# Designing a minibinder around a deaminase tryptophan

A tryptophan sits on a helix of the target, a CMP/dCMP-type deaminase domain-containing protein from Candidatus Macondimonas diazotrophica, offering a broad ring to a binder. The starting design, a 66-residue minibinder, met this region with two helices and a pair of strands. Every structure and outcome here came from computation, not from an assay.

Target sequence: MGAKVDKWTLRFLSMAQSVARWSKDPSTRVGAVLVSPDRRIVIPGYNGLPRGIEDSTDRLLNREWKLRTILHAEHNAILTARQDVSGWTMYVTHHPCSNCAAVMVQSGIGAVHYIRDDAFEDKWRCSLETAGILFKEAGVHVEGHRLWMG

Starting binder: QNPLDAEFEKAENKMERLLKESGLPVEKKSGGFQIRLPVDVDSMPDEEAWDKLFEKIKDTYDEALQ

The predicted pose of the binder on its target:
């Protein structure tokens, strides 16, 4: 029973799950919603290649190049905002990686809520531990949630 | 004209249309959308109304993907 989880957190995380289905990433589909402090502005984002990037056969077969060019859901949400997002809250379907954490800290994001995924977190433990250090030093509130899979 | 850009633009235009038809204020931005919730969260009278609004948003995302 997740009695402690705020209804707004559940609403935005559930929306982030719907947004994640737009991702075409064959490995991990990540969705995020970036929300203003008064909740009036909601900005979805999902991981994928940048708009306008040529998807030639050579590039798609180059896995290393492809992995270096994929933008994360959190980055896309922040970039879509086109405004100061200091104090905003990020709701995301997976724990942020170290690079996303750095961007969120630099952008002034005040809080991060994510859905726990044991396999994902085990696979990326080093990056996620580093992200945790960045969030802690910057005073960012971070909370992982286990949603009932019923 | 990049075919991938055309496919994204088609899906984004469908999403914008469906959100607007649902009565949600939406502003298309480079690379995504901004969705505006009712003016004051505290002014919306009950949780059922919020739950219905969020279900409509989620259904719209699913429909636009199809």
């Amino acid at each position: 029973m997740g009695a402690k989880v705020d209804k707004w957190t559940l609403r935005f995380l559930s929306m982030a799950q719907s947004v994640a289905r737009w991702s075409k990433d064959p490995s991990t589909r990540v969705g995020a919603v970036l929300v203003s402090p008064d909740r009036r502005i909601v900005i979805p984002g999902y991981n994928g290649l940048p708009r306008g990037i040529e998807d030639s056969t050579d590039r798609l077969l180059n896995r290393e190049w492809k992995l270096r060019t994929i933008l994360h859901a959190e980055h896309n949400a922040i970039l879509t905002a086109r405004q100061d997002v200091s104090g905003w809250t990020m709701y995301v379907t997976h724990h942020p990686c170290s690079n996303c954490a750095a961007v969120m800290v630099q952008s002034g994001i005040g809080a991060v809520h994510y859905i726990r995924d044991d396999a994902f977190e085990d696979k990326w433990r080093c990056s996620l531990e580093t992200a945790g250090i960045l969030f802690k030093e910057a005073g960012v509130h971070v909370e992982g949630h286990r949603l009932w899979m019923g | 004209q990049n075919p991938l850009d055309a496919e994204f633009e088609k899906a984004e235009n469908k999403m914008e249309r469906l959100l607007k038809e649902s009565g949600l204020p939406v502003e298309k931005k480079s690379g995504g959308f901004q969705i505006r919730l009712p003016v004051d969260v505290d002014s919306m009278p009950d949780e059922e109304a919020w739950d219905k609004l969020f279900e409509k948003i989620k259904d719209t995302y699913d429909e636009a993907l199809q």

Each step mutated the baseline, meaning the best binder so far, and was compared with it.

## Helix 2 and the preceding loop

Step 1 made W50→F and D51→K in helix 2, and computed binding went down sharply. Binder W50 had rested against target W8 and R11, while binder D51 formed a salt bridge with that arginine. The variant had no reliable pose. Reversing the charge beside R11 was a plausible cause, but the two mutations were not separated.

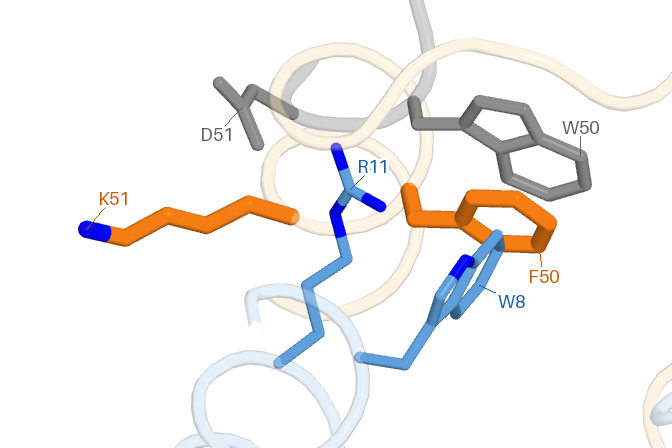
W50→F and D51→K overlaid on the earlier pose near target W8 and R11, with old side chains gray, new ones orange and target residues blue. Throughout, dashed lines are the polar contacts of just the one model drawn; the text follows the consensus of the predictions, so the two can differ.

Step 2, the loop mutation V39→P, was predicted to boost binding. Valine had made a backbone hydrogen bond to target R40, and proline packed against that residue. Binder L37 added a backbone hydrogen bond to R40, and binder K29 bonded to the backbone of target A81. Proline's rigid ring may have steadied the loop, and it joined the baseline.

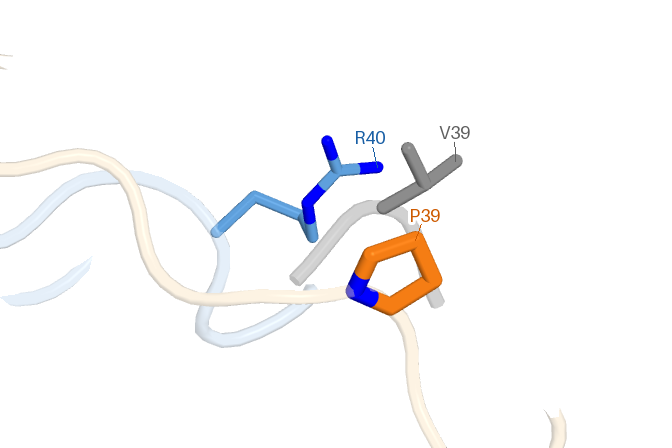
V39→P beside target R40.

## The helices facing R51 and W22

Step 3 put E12→L into helix 1, and the variant scored far below the baseline. The glutamate had formed a salt bridge with target R51, which leucine cannot do. That loss probably mattered, though the model could not place the variant with confidence.

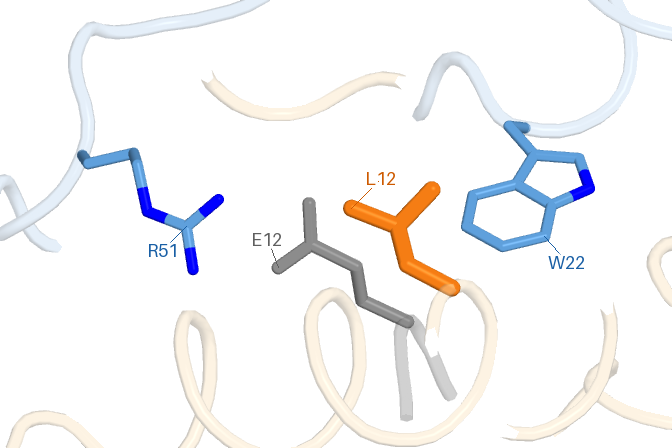
E12→L overlaid on the earlier pose, with target W22 and R51.

Step 4, K10→R in helix 1, left computed binding about level. Neither positive side chain touched the target consistently. Binder Y61 gained contact with target S18 and binder K29 lost its bond to target A81, but the baseline stood.

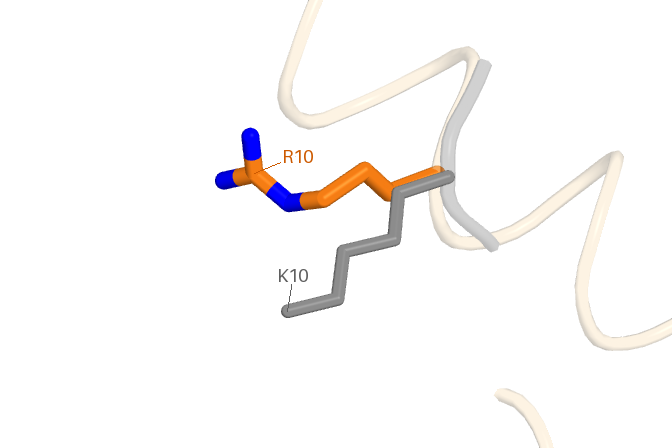
K10→R, with no target residue close enough to draw.

Step 5 tried L65→Y at the end of helix 2, and the modelled interaction got much weaker. Leucine had nestled against target R21 and W22, the site's prominent tryptophan. Tyrosine's long, polar-tipped ring may have fitted poorly there, but no dependable pose emerged to show it.

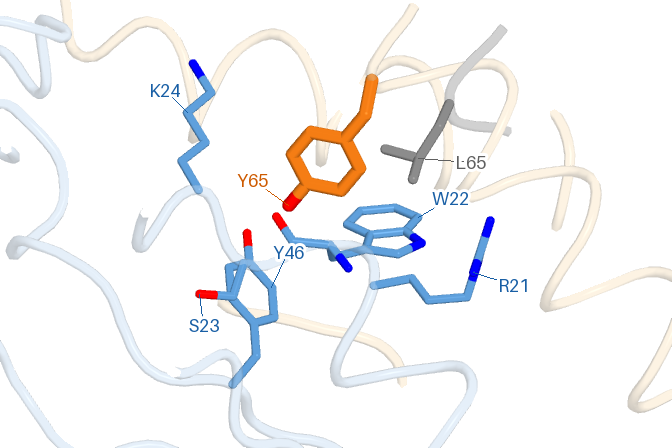
L65→Y overlaid on the earlier pose, among target R21, W22, S23, K24 and Y46.

Step 6, A11→V in helix 1, was expected to hurt binding badly. Alanine's methyl group had lain against target W22. The variant's placement was uncertain, but a branched side chain probably crowded the ring.

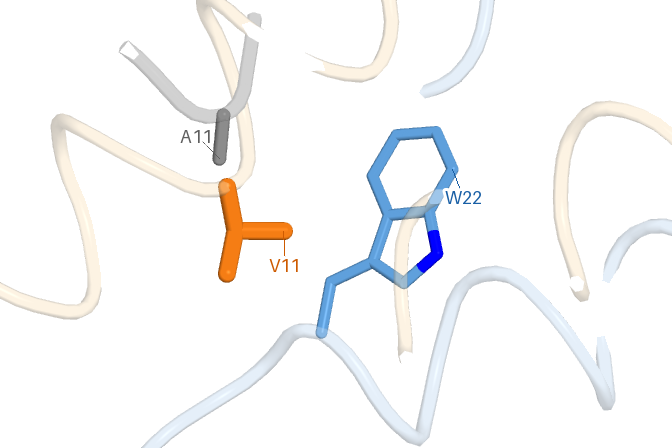
A11→V next to target W22.

## Strand 2 and the face of helix 2

Step 7 combined Q34→L in strand 2 with Y61→F in helix 2, and computed binding went up. Leucine gave up glutamine's hydrogen bond to target Q83 but kept the packing on target I41 and I43, natural partners for a hydrocarbon side chain. Phenylalanine retained tyrosine's contacts with target V19, W22 and P44 and also reached target M15 and S18. Nearby, binder F33 settled against W22.

Both mutations removed polar groups from largely nonpolar surroundings, which may explain the gain. Neither could be credited alone, and both were carried forward.

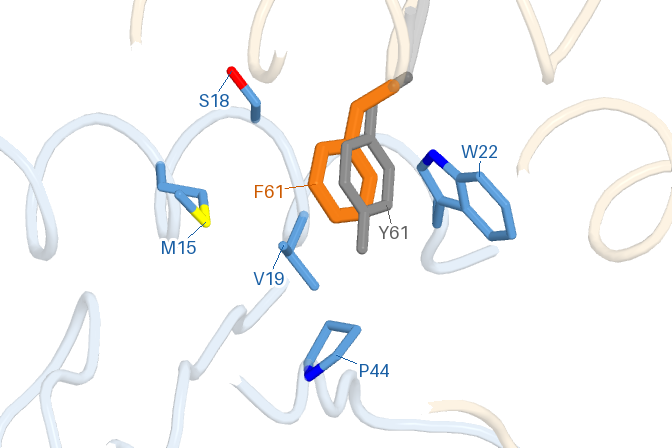
Y61→F among target M15, S18, V19, W22 and P44.

Step 8 paired K10→R with W50→K, and the design scored above the baseline. Binder R10 again had no lasting contact. Lysine's long carbon chain took over the packing on target W8 and R11, despite bringing a positive charge near that arginine. Binder N2 gained a hydrogen bond to the backbone of target I53, and binder D42 a salt bridge with target R39.

Since K10→R alone had been neutral on an earlier baseline, W50→K was the likelier contributor, though its own contacts did not explain why. Both mutations were kept.

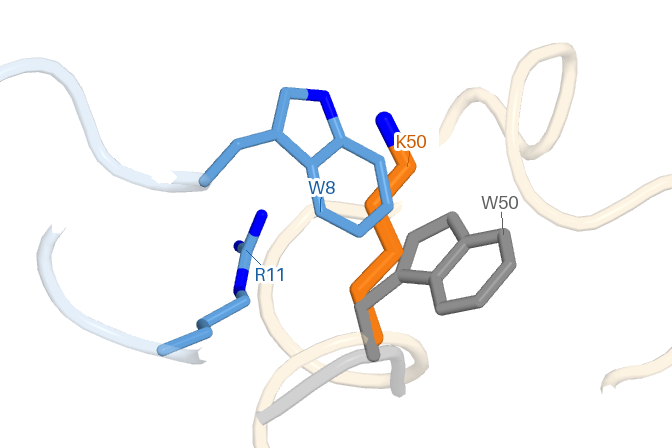
W50→K beside target W8 and R11.

Step 9 made K50→E and F54→L in helix 2, and the modelled interaction got weaker. Glutamate formed salt bridges with target K7 and R11, but binder E47 lost its own bridge to R11. Leucine still touched target W8, R11 and F12 but, unlike phenylalanine, missed target M15. Binder K58 also lost its hydrogen bond to target S14. The new charge pairs apparently did not offset these losses, and the baseline stayed.

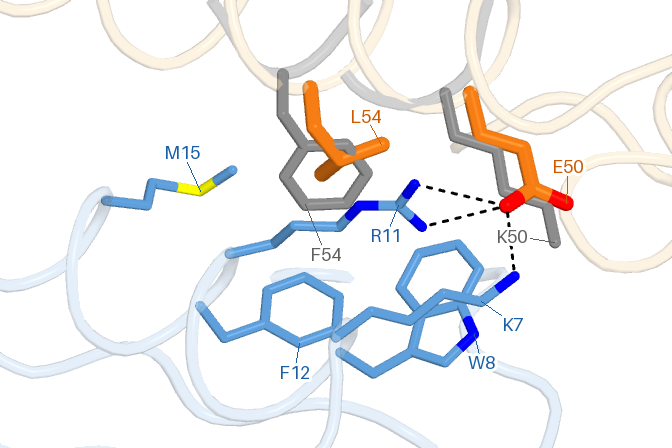
F54→L and K50→E, with target K7, W8, R11, F12 and M15.

## The R51 loop and the strand edge

Step 10, E12→P with I35→H, was predicted to diminish binding severely, and it yielded no trustworthy pose. Proline removed the charge that paired with target R51 and tends to break helices. Binder I35 had joined strand 2 to target V42, backbone to backbone, and histidine may have unsettled that strand. Either mutation could have been responsible.

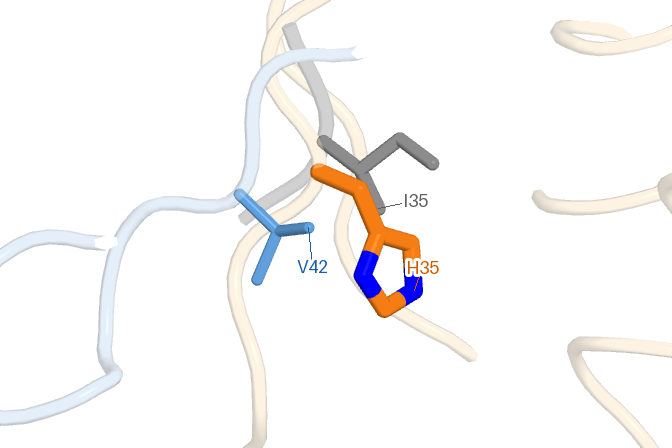
I35→H near target V42.

Step 11 shortened two helix 1 side chains with D5→S and E12→D, and computed binding dropped steeply. Serine lost aspartate's hydrogen bond to the backbone of target G52. Binder D12 preserved the bridge to target R51 and added contacts with target Y46, yet binder N2 let go of target I53, and binder E7 and F8 of target K24. Keeping the charge pair was not enough, perhaps because the helix had shifted.

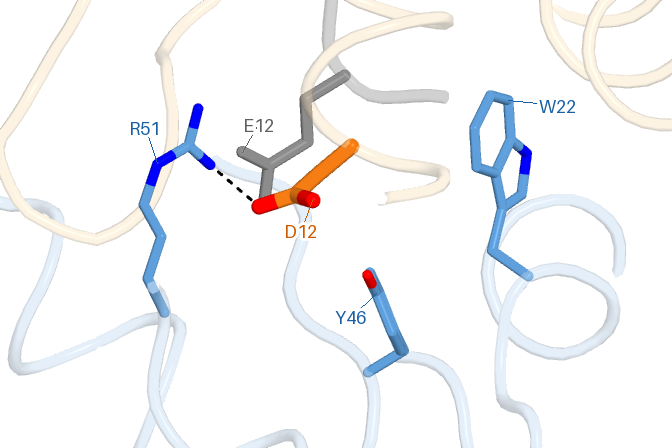
E12→D with target W22, Y46 and R51, the old binder overlaid on the new pose.

Step 12, E12→W, scored below the baseline. The salt bridge to target R51 disappeared, and the new ring only grazed target W22. Binder F8 moved from target K24 and Y46 onto W22 and R51. That repacking may explain why the setback was milder than leucine's on an earlier baseline, but glutamate remained.

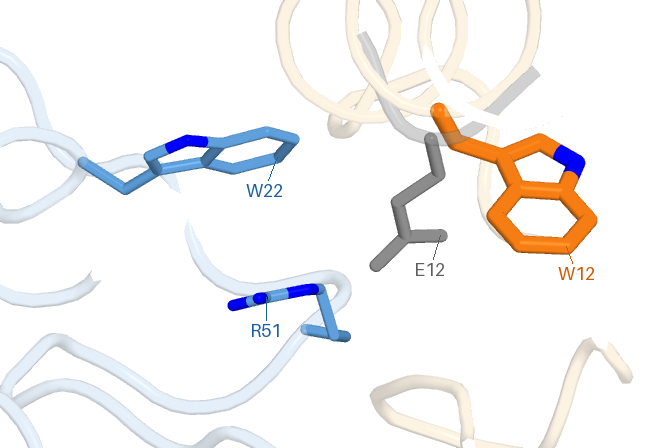
E12→W near target W22 and R51.

## The strand and the ends of the helices

Step 13 made L34→I and L65→E, and the modelled interaction weakened greatly. Isoleucine, which branches closer to the backbone, held target I43 but lost target I41. Glutamate still lay against target R21 and W22, putting a charge by the ring without forming a salt bridge to the arginine. Binder N2, D5 and E7 also lost their polar contacts, suggesting a wider disturbance that could not be pinned on either mutation.

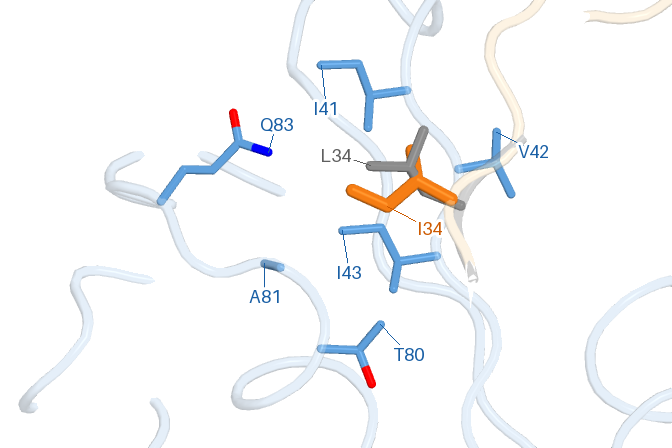
L34→I among target I41, V42, I43, T80, A81 and Q83.

Step 14, N2→P near the binder's N-terminus with R36→Q in strand 2, left predicted binding essentially unchanged. Proline dropped the hydrogen bond to target I53, while glutamine, like the arginine before it, only brushed target R40. Binder F8 and G31 picked up contacts with target R51, possibly compensating. Neither mutation was adopted.

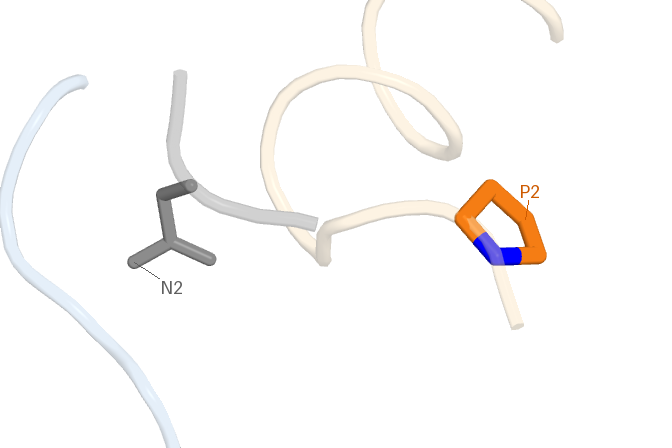
N2→P, with the old binder overlaid on the new pose and no target residue close enough to draw.

Step 15 tried F8→L in helix 1 and K58→H in helix 2, and the variant scored about even with the baseline. Leucine kept contact with target Y46 and traded target K24 for R51. Histidine lost lysine's hydrogen bond to target S14 and its packing on target M15, merely skimming S14 and S18. The pair was tolerated but not kept.

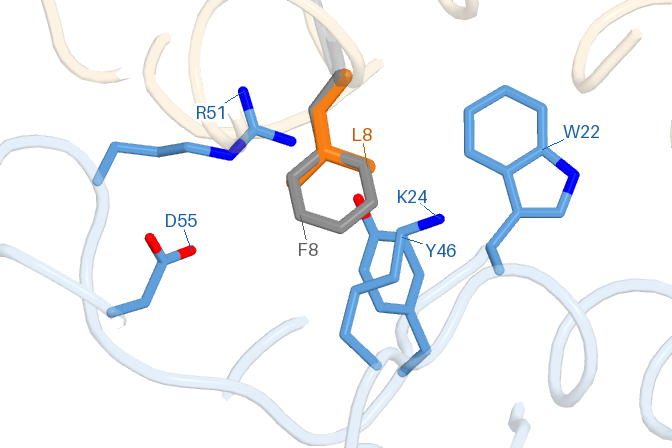
F8→L among target W22, K24, Y46, R51 and D55.

Step 16, N2→W with A64→R in helix 2, was expected to hurt binding heavily. Tryptophan found no stable partner to replace target I53. Arginine still touched target W22, but binder D5 and F8 lost their hold on target G52, K24 and Y46. Bulk beside W22 may have displaced the binder, although the tryptophan could also have contributed.

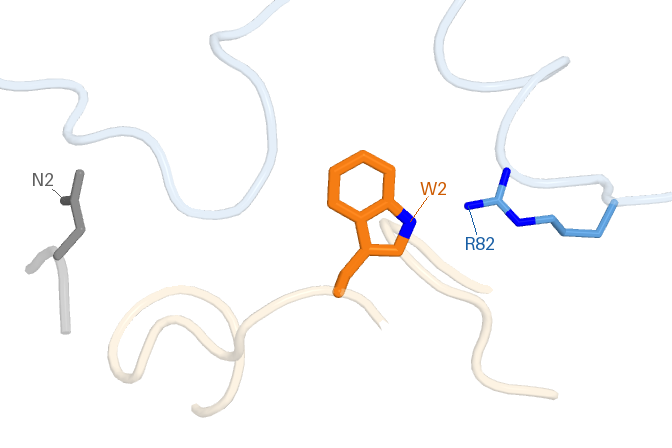
N2→W with target R82, the old binder overlaid on the new pose.

Step 17 made F61→M and L65→Y in helix 2, and computed binding fell a long way. Methionine kept its backbone hydrogen bond to target W22 but no longer packed against that residue or target P44. Tyrosine touched target R21 and also left W22. Uncovering the ring was a plausible cause, though L65→Y had already fared badly alone, so methionine's share was unclear.

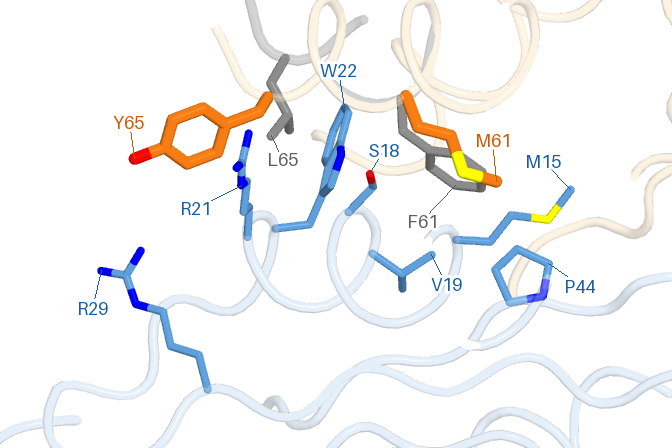
F61→M and L65→Y, with target M15, S18, V19, R21, W22, R29 and P44.

## The whole interface

The best design came from step 8 and carried K10→R, Q34→L, V39→P, W50→K and Y61→F. It scored far above the start, with a confidently predicted interface.

Final binder: QNPLDAEFERAENKMERLLKESGLPVEKKSGGFLIRLPPDVDSMPDEEAKDKLFEKIKDTFDEALQ

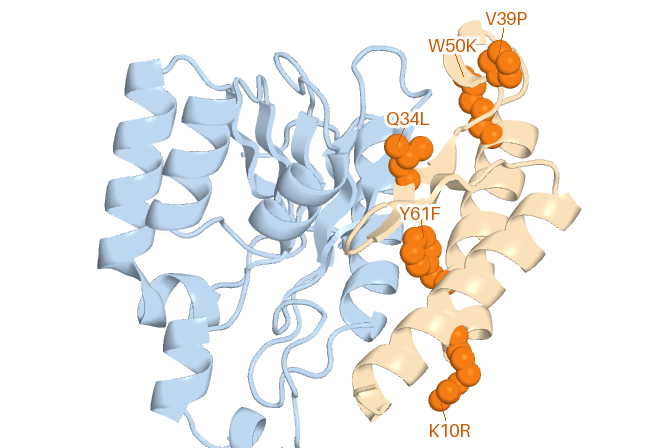
The final complex, with the target pale blue, the binder pale orange and the side chains changed from the start as orange spheres.

The predictions favored a close, nonpolar fit around target W22: alanine at binder positions 11 and 64, phenylalanine at 61 and leucine at 65, alongside binder M15 and F33. The clearest things to avoid were valine at 11 and tyrosine at 65. With less certainty, because the mutations came in pairs, they favored binder L34 over target I41 and I43, binder I35 in the strand pairing with target V42, and binder F54 spanning target W8 to M15. Proline suited the binder's loop at 39.

Around that core, the favored design placed acidic side chains against target arginines: binder E12 at R51, E47 and D51 at R11, D42 at R39 and D62 at R21. It also kept binder D5 bonded to the backbone of target G52. Every replacement of E12 came with weaker predicted binding, but another acid at binder position 50, tried together with F54→L, did not beat lysine. This target appeared to want its existing charge pairs preserved and its tryptophan snugly covered without crowding.